# Reshaping a minibinder against an N6 adenine-specific DNA methyltransferase N-terminal domain

The binder covers a patch of helices and loops on a Bacillota protein containing an N6 adenine-specific DNA methyltransferase N-terminal domain. The patch is largely hydrophobic, with some charged side chains and exposed backbone. Every structure here is a prediction, and binding effects are computed from those structures, not measured.

Target: MAKRKSAVKNGNGDLEFANRLWSAANRLRGTGEVAEYKHIILGLLFLKYLTDAFENRHRFLTRAVTDPANTEYYVKEASAEYIASVAEDKDEYLAANIFWIPPQARWSFLLANTHQPHLGRLIDEAMAAIEKENPKQLRGVLPKIYARAAIPAQTLGETAEPLFGG

Starting binder, 75 residues: NEEEEEEEERRLKRKFDELFGELLRLILEMSPDNPHKQDFMVKLFRITMKLMKGGNTRELVEEMKRLLEEFKRHQ

In silico complex, binder last:
């Protein structure tokens, strides 16, 4: 008899992945670059957390507009353009106390560029863009160390890619 | 002396790392629907960023301890 695949994986996967990254950073203790690697990993972890929260709300809004049971958001025969206009409305995130993630900071954009030699600059720009859009809570919270990090851009991309299931 | 200060700093950073790992695990285990989850995550990373920028390690360990106590009151 085939076992049913679990539908609830996101929370456990995120925790397991975060623990693996934190453990890897701690195992680098004793090299001359341990502190920098830890900072790189922690910044990517926080970026993943912020972008996951945004993407969860984005998916909720997209589905809610097409779900007749959702009386707050449902619109009969909503066009793709209307659905996008709801999911890209910054106020829908502010009202839910979820940070707005502008397009250049979204993980799909960063993941599409993991092979680029300037990935570190793109990550720093993403961090700055998030802070600019959410200054009350996030000013000064996000690291901007990736353009000058002491690891190659390819390694940075290989470090970031597993965070997002890609 | 310099050796004693460096040893104490290493001890404090190990304590910080321990508190960070514990808090991160607890916060990630919170329901996504919990309105406090994001707030705790931001506070955790704000303290951590201060350490990355060279803040006083002893003071930041105490901030982490207070954050953990605050978390326990919300459970």
């Amino acid at each position: 008899m085939a076992k049913r695949k679990s539908a609830v994986k996101n929370g456990n996967g995120d925790l397991e992945f975060a623990n693996r990254l934190w453990s890897a950073a701690n195992r680098l203790r004793g090299t001359g670059e341990v502190a920098e690697y830890k900072h790189i990993i922690l910044g990517l972890l926080f970026l993943k957390y912020l972008t996951d929260a945004f993407e969860n709300r984005h998916r909720f809004l997209t589905r809610a507009v097409t779900d007749p049971a959702n009386t707050e958001y449902y619109v009969k025969e909503a066009s793709a353009e209307y659905i996008a206009s709801v999911a890209e409305d910054k106020d829908e995130y502010l009202a839910a106390n979820i940070f707005w993630i502008p397009p250049q900071a979204r993980w799909s954009f960063l993941l599409a560029n993991t092979h680029q030699p300037h990935l570190g600059r793109l990550i720093d720009e993403a961090m700055a863009a998030i802070e600019k859009e959410n200054p009350k809570q996030l000013r000064g919270v996000l690291p901007k160390i990736y353009a000058r990090a002491a690891i190659p851009a390819q390694t940075l991309g290989e470090t970031a890619e597993p965070l997002f299931g890609g | 002396n310099e050796e004693e200060e460096e040893e104490e700093e290493r001890r404090l950073k190990r304590k910080f790392d321990e508190l960070f790992g514990e808090l991160l695990r607890l916060i990630l285990e919170m329901s996504p629907d919990n309105p406090h989850k994001q707030d705790f995550m931001v506070k955790l990373f704000r303290i951590t960023m201060k350490l990355m920028k060279g803040g006083n390690t002893r003071e930041l360990v105490e901030e982490m301890k207070r954050l953990l106590e605050e978390f326990k009151r919300h459970q």

The binder's first helix lies against target L15, W22, K38 and L42. Its second helix runs across target H39, L42, F46 and Y49 to the loops bearing F99 and V141. Each round modifies the best design so far and is compared with it. Residues belong to the binder unless marked as the target's.

## Round 1: M52→Y

M52 rests against target H39. The M52→Y variant is predicted to bind the target more avidly than the starting design, and it is carried forward.

Tyrosine keeps that contact and adds target A35, K38 and L42, while K53 gains a hydrogen bond to the backbone of target G140. The broad ring probably covers surface that methionine leaves open.

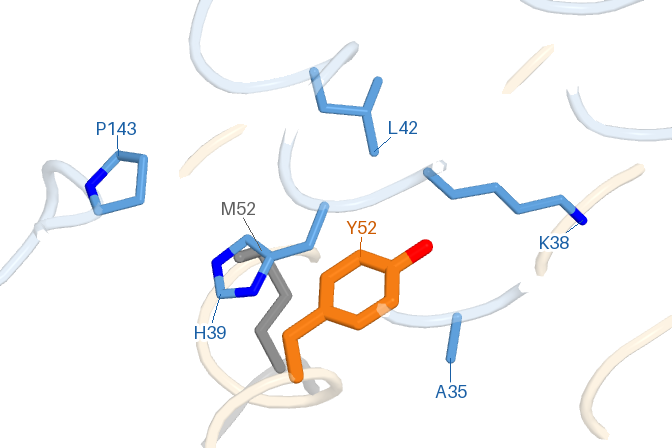
M52→Y near target A35, K38, H39 and L42, with the old side chain gray, the new one orange and target residues blue. These views use one predicted model apiece and draw its polar contacts as dashes; some don't hold up in repeat predictions, and the text doesn't count them.

## Round 2: Q38→G and F45→A

Q38 touches target F99, and F45 nestles among target L42, F46, V141, L142 and P143. Against the best design so far, predicted binding is far weaker.

The binder shifts, and G38 makes a backbone hydrogen bond to target Y49. Alanine reaches only target F46, probably leaving a hydrophobic hollow unfilled, though glycine may also loosen the helix.

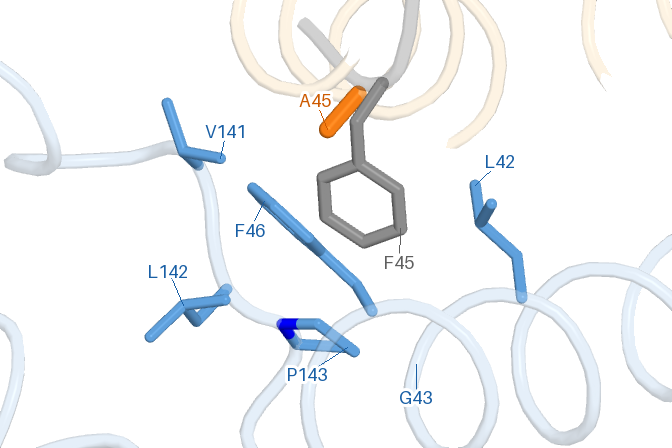
F45→A with target L42, F46, V141, L142 and P143.

## Round 3: F45→Y and K53→D

F45 occupies that hollow, and K53 hydrogen-bonds to the backbone of target G140. Here the replacements sharply lower predicted binding.

Tyrosine sits much as phenylalanine does, trading target L142 for G43, but may bury its hydroxyl without a partner. Aspartate cannot donate lysine's hydrogen bond and only grazes target H39. Either could be responsible.

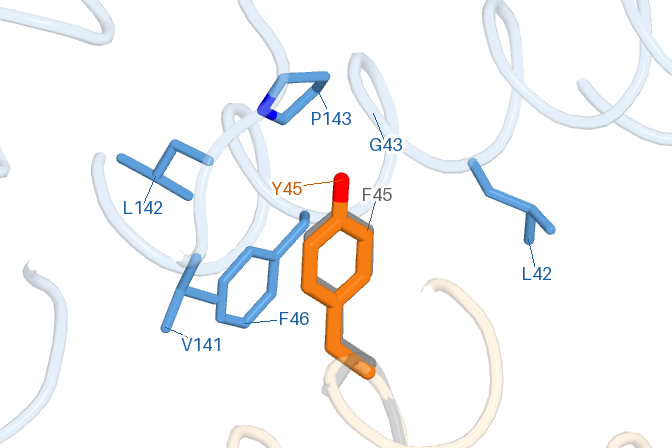
F45→Y with target L42, G43, F46, V141 and P143.

## Round 4: D17→L and R46→E

D17 forms a salt bridge with target K38. R46 lies on target V141 and hydrogen-bonds to the backbone of target Q137. Following these replacements, the binder is expected to bind much more weakly.

No reliable placement emerges. Leucine cannot form a salt bridge, and glutamate cannot donate to a backbone carbonyl, so two polar anchors are probably lost together.

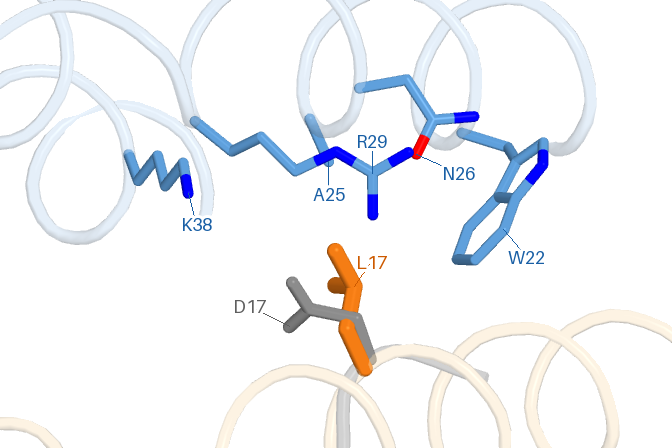
D17→L with target W22, R29 and K38.

## Round 5: L24→F and K53→M

L24 contacts target L45, and K53 bonds to the backbone of target G140. This variant is predicted to bind about as well as the best design so far, which stays in place.

Phenylalanine just brushes target A18, and methionine finds no lasting partner. Both original contacts seem dispensable at this stage, unless the effects offset each other.

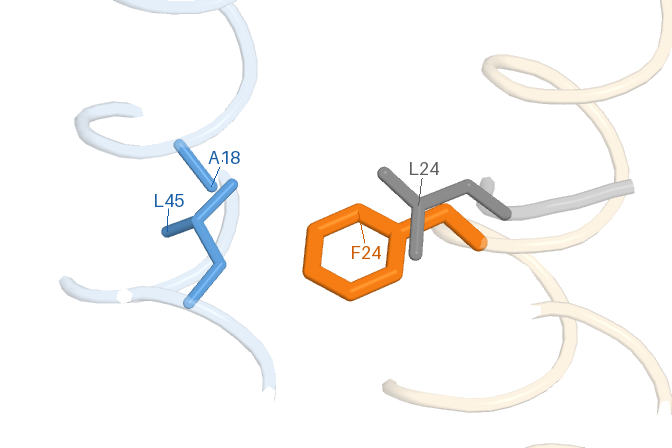
L24→F with target A18 and L45.

## Round 6: F45→L and Y52→F

F45 fills the hollow beside target F46, while Y52 spans target A35, K38, H39 and L42. Modelled binding is far weaker than for the best design so far.

Leucine misses target P143, the new phenylalanine retains only target K38 and H39, and K53 loses its hydrogen bond. Both side chains remain hydrophobic, so size and shape probably matter too.

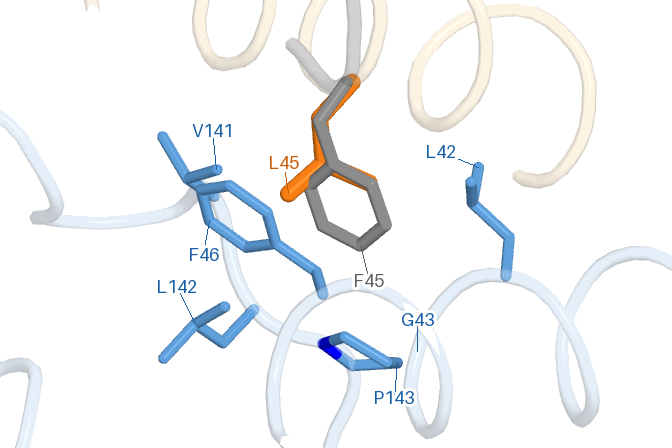
F45→L with target L42, F46, V141, L142 and P143.

## Round 7: F20→N and F45→L

F20 leans on target W22 and L42, with F45 also meeting target L42. Here the pair lowers predicted binding.

Asparagine hardly reaches either partner, and leucine again misses target P143. Other contacts rearrange, but apparently do not make up for two lost aromatic rings.

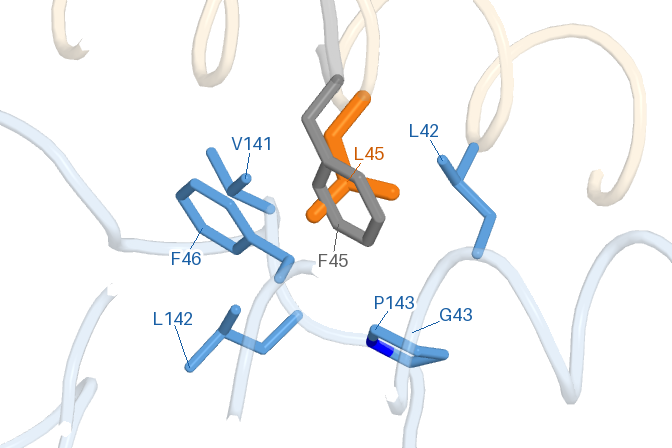
F45→L with target L42, F46 and P143.

## Round 8: F20→M and K37→I

F20 sits against target W22 and L42, while K37 skims target Y49. With these replacements, the binder is predicted to bind far more weakly.

Methionine keeps only target L42, and isoleucine settles on target Y49. The binder shifts, separating Y52 from target L42 and K53 from target G140. That displacement may cost more than the new contact provides.

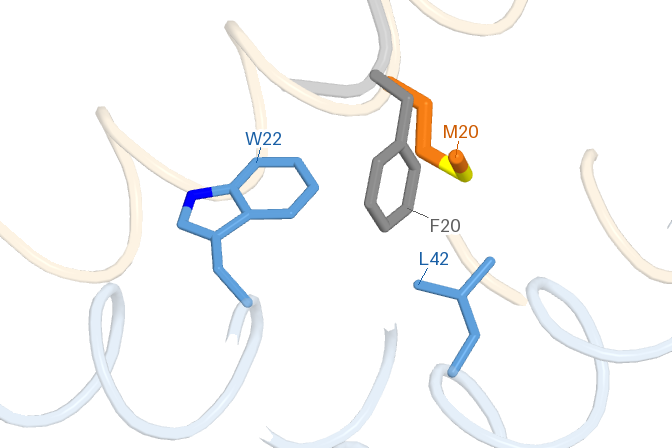
F20→M with target W22 and L42.

## Round 9: L28→Y and M49→A

L28 contacts target D14 and L15, and M49 contacts target H39 and P143. The variant is expected to bind more avidly than the best design so far, and both replacements are kept.

Tyrosine touches target D14, alanine meets target V141, and Y52 leaves target L42. These contacts do not readily explain the gain. A smaller residue at 49 might let the helix sit more comfortably, but neither replacement is tested alone.

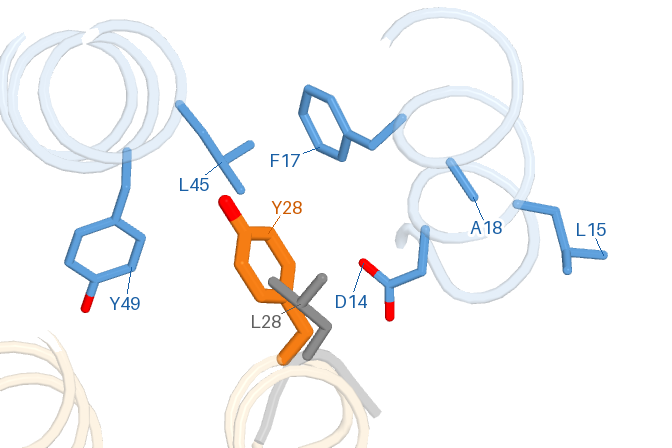
L28→Y with target D14, L15, L45 and Y49.

## Round 10: L24→V

L24 now touches target L45 only lightly. For L24→V versus the best design so far, the prediction is much weaker binding.

Valine grazes target F17 instead, and Y28 picks up target Y49. So small a contact change hardly accounts for the loss. Valine, shorter and less suited to helices, may disturb the binder's own packing.

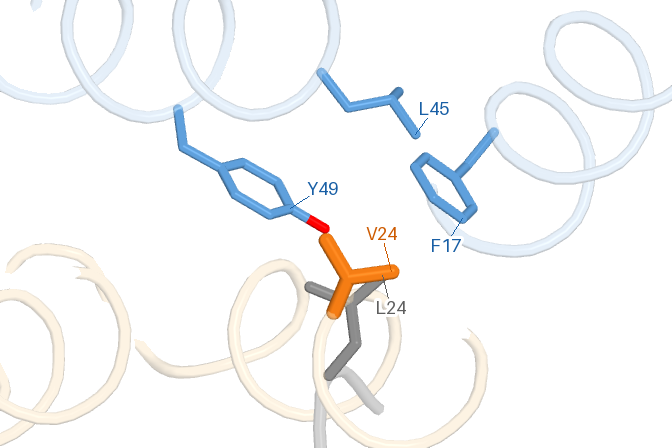
L24→V with target F17, L45 and Y49.

## Round 11: G21→M and T48→Q

G21 has no consistent target partner, and T48 brushes target L42. Here the replacements raise predicted binding, and both are carried forward.

Methionine lies against target W22, while glutamine skims target H39 and L42. Y28 also gains target L45, and Y52 gains target I145. Covering the tryptophan and replacing a helix-weakening glycine are plausible benefits, although glutamine may contribute.

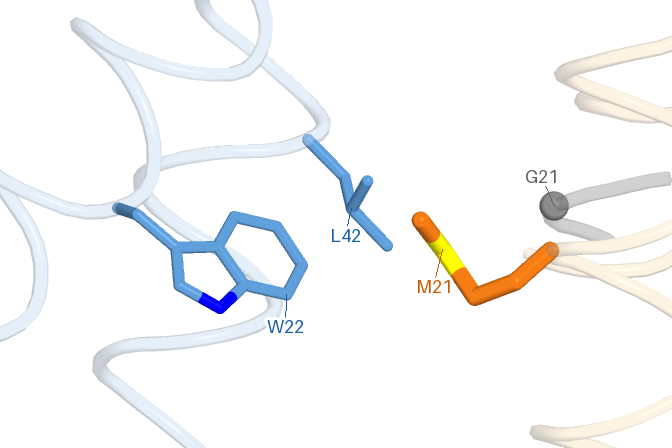
G21→M with target W22 and L42.

## Round 12: F20→M and Y28→F

F20 rests on target L42, and Y28 on target L45. Following these replacements, the binder is expected to bind about as strongly as before, and neither is adopted.

Both contacts persist, while Q48 hydrogen-bonds to target H39 and settles on target L42. The hydroxyl of Y28 appears unnecessary. F20→M may be tolerated now because M21 covers target W22, or the loss in round 8 may stem from K37→I.

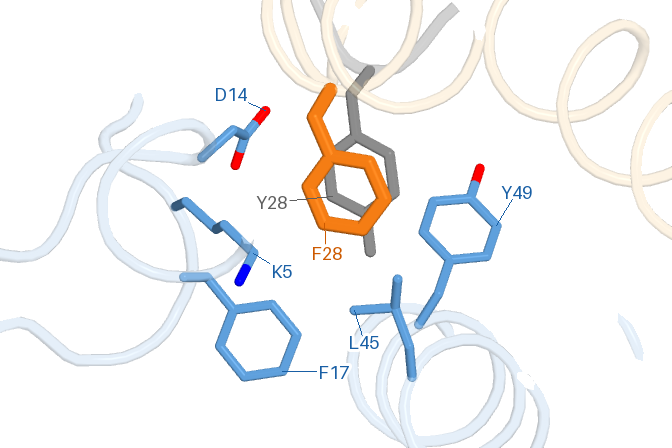
Y28→F with target F17, L45 and Y49.

## Round 13: L24→M and Y28→A

L24 and Y28 both lie against target L45. This variant is predicted to bind less avidly than the best design so far.

Neither new side chain holds a stable target contact. Uncovering that leucine is a reasonable explanation.

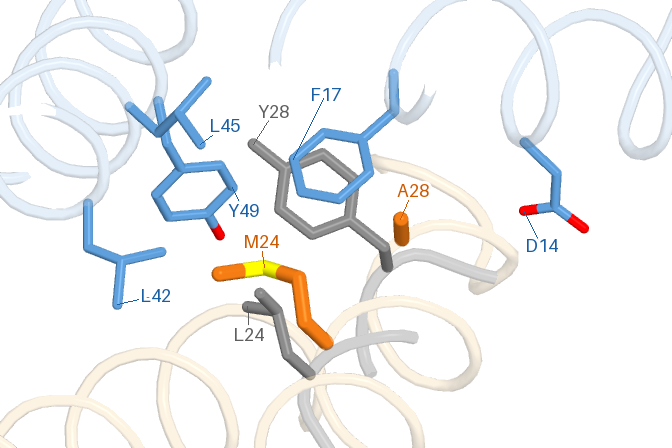
L24→M and Y28→A with target F17, L42, L45 and Y49.

## Round 14: V42→D and F45→L

V42 fits against target F99 and L138, and F45 against target L42 and F46. Relative to the best design so far, computed binding is far weaker.

The model finds no dependable binding position. Variants in rounds 6 and 7 still dock with F45→L, which suggests that burying aspartate's charge among hydrophobic residues adds substantial harm.

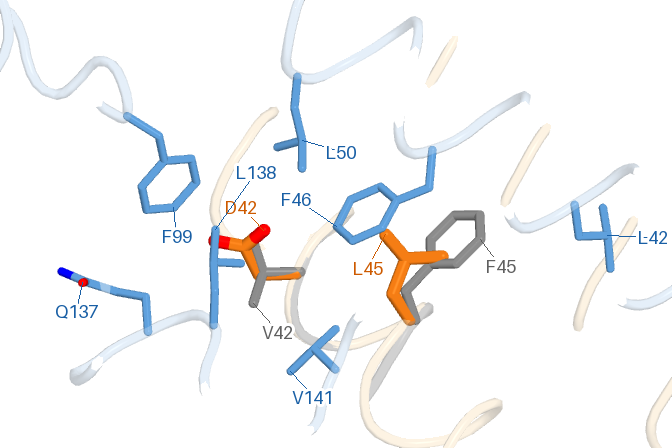
V42→D and F45→L, laid onto the earlier design's pose, with target L42, F46, F99 and L138.

## Round 15: L24→F

L24 shares target L45 with Y28. Here L24→F greatly lowers predicted binding.

Phenylalanine keeps the contact, but Y28 loses it. The same replacement is tolerated in round 5, alongside K53→M and with leucine at 28, so two rings a helical turn apart may crowd each other.

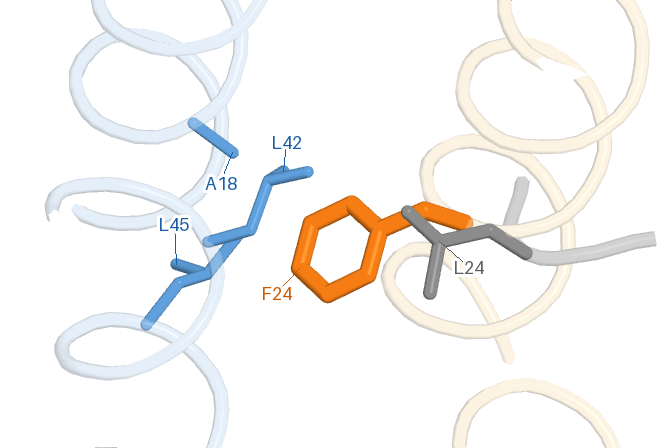
L24→F with target A18, L42 and L45.

## What this target wants

The best design overall comes from round 11 and carries G21→M, L28→Y, T48→Q, M49→A and M52→Y. Its interface is modelled with confidence, and its predicted binding is far stronger than the starting design's.

Final binder: NEEEEEEEERRLKRKFDELFMELLRLIYEMSPDNPHKQDFMVKLFRIQAKLYKGGNTRELVEEMKRLLEEFKRHQ

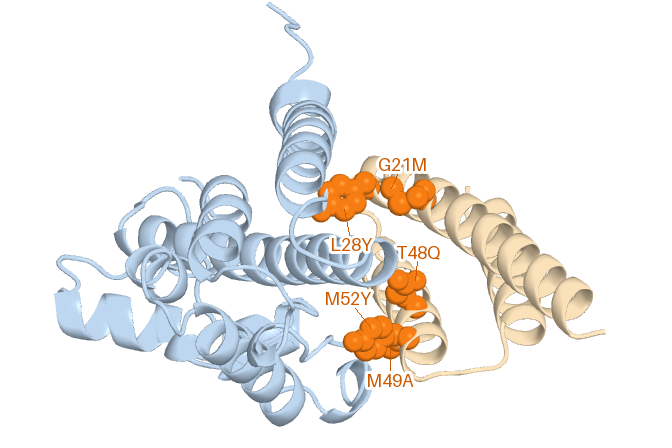
The final complex, with the target pale blue, the binder pale orange and side chains that differ from the start as orange spheres.

The predictions favor a hydrophobic center, with M41 on target F46 and Y49, V42 on target F99 and L138, and F45 on target L42 and F46. Every variant replacing F45 fares worse, though each carries a second replacement.

Around that center, they favor tyrosine at 52 against target H39 and I145, where it also hydrogen-bonds to target R148. Leucine at 24 and an aromatic ring at 28 cover target L45, a hydrophobic residue at 20 meets target L42, and methionine at 21 covers target W22. Alanine suffices at 49.

The polar contacts to preserve are D17 with target K38, and Q38 and R46 with the backbones of target N97 and Q137. The bond from K53 to target G140 seems less essential. The predictions argue against charge at 42, removing the D17 and R46 anchors together, and valine or phenylalanine at 24 when Y28 is present.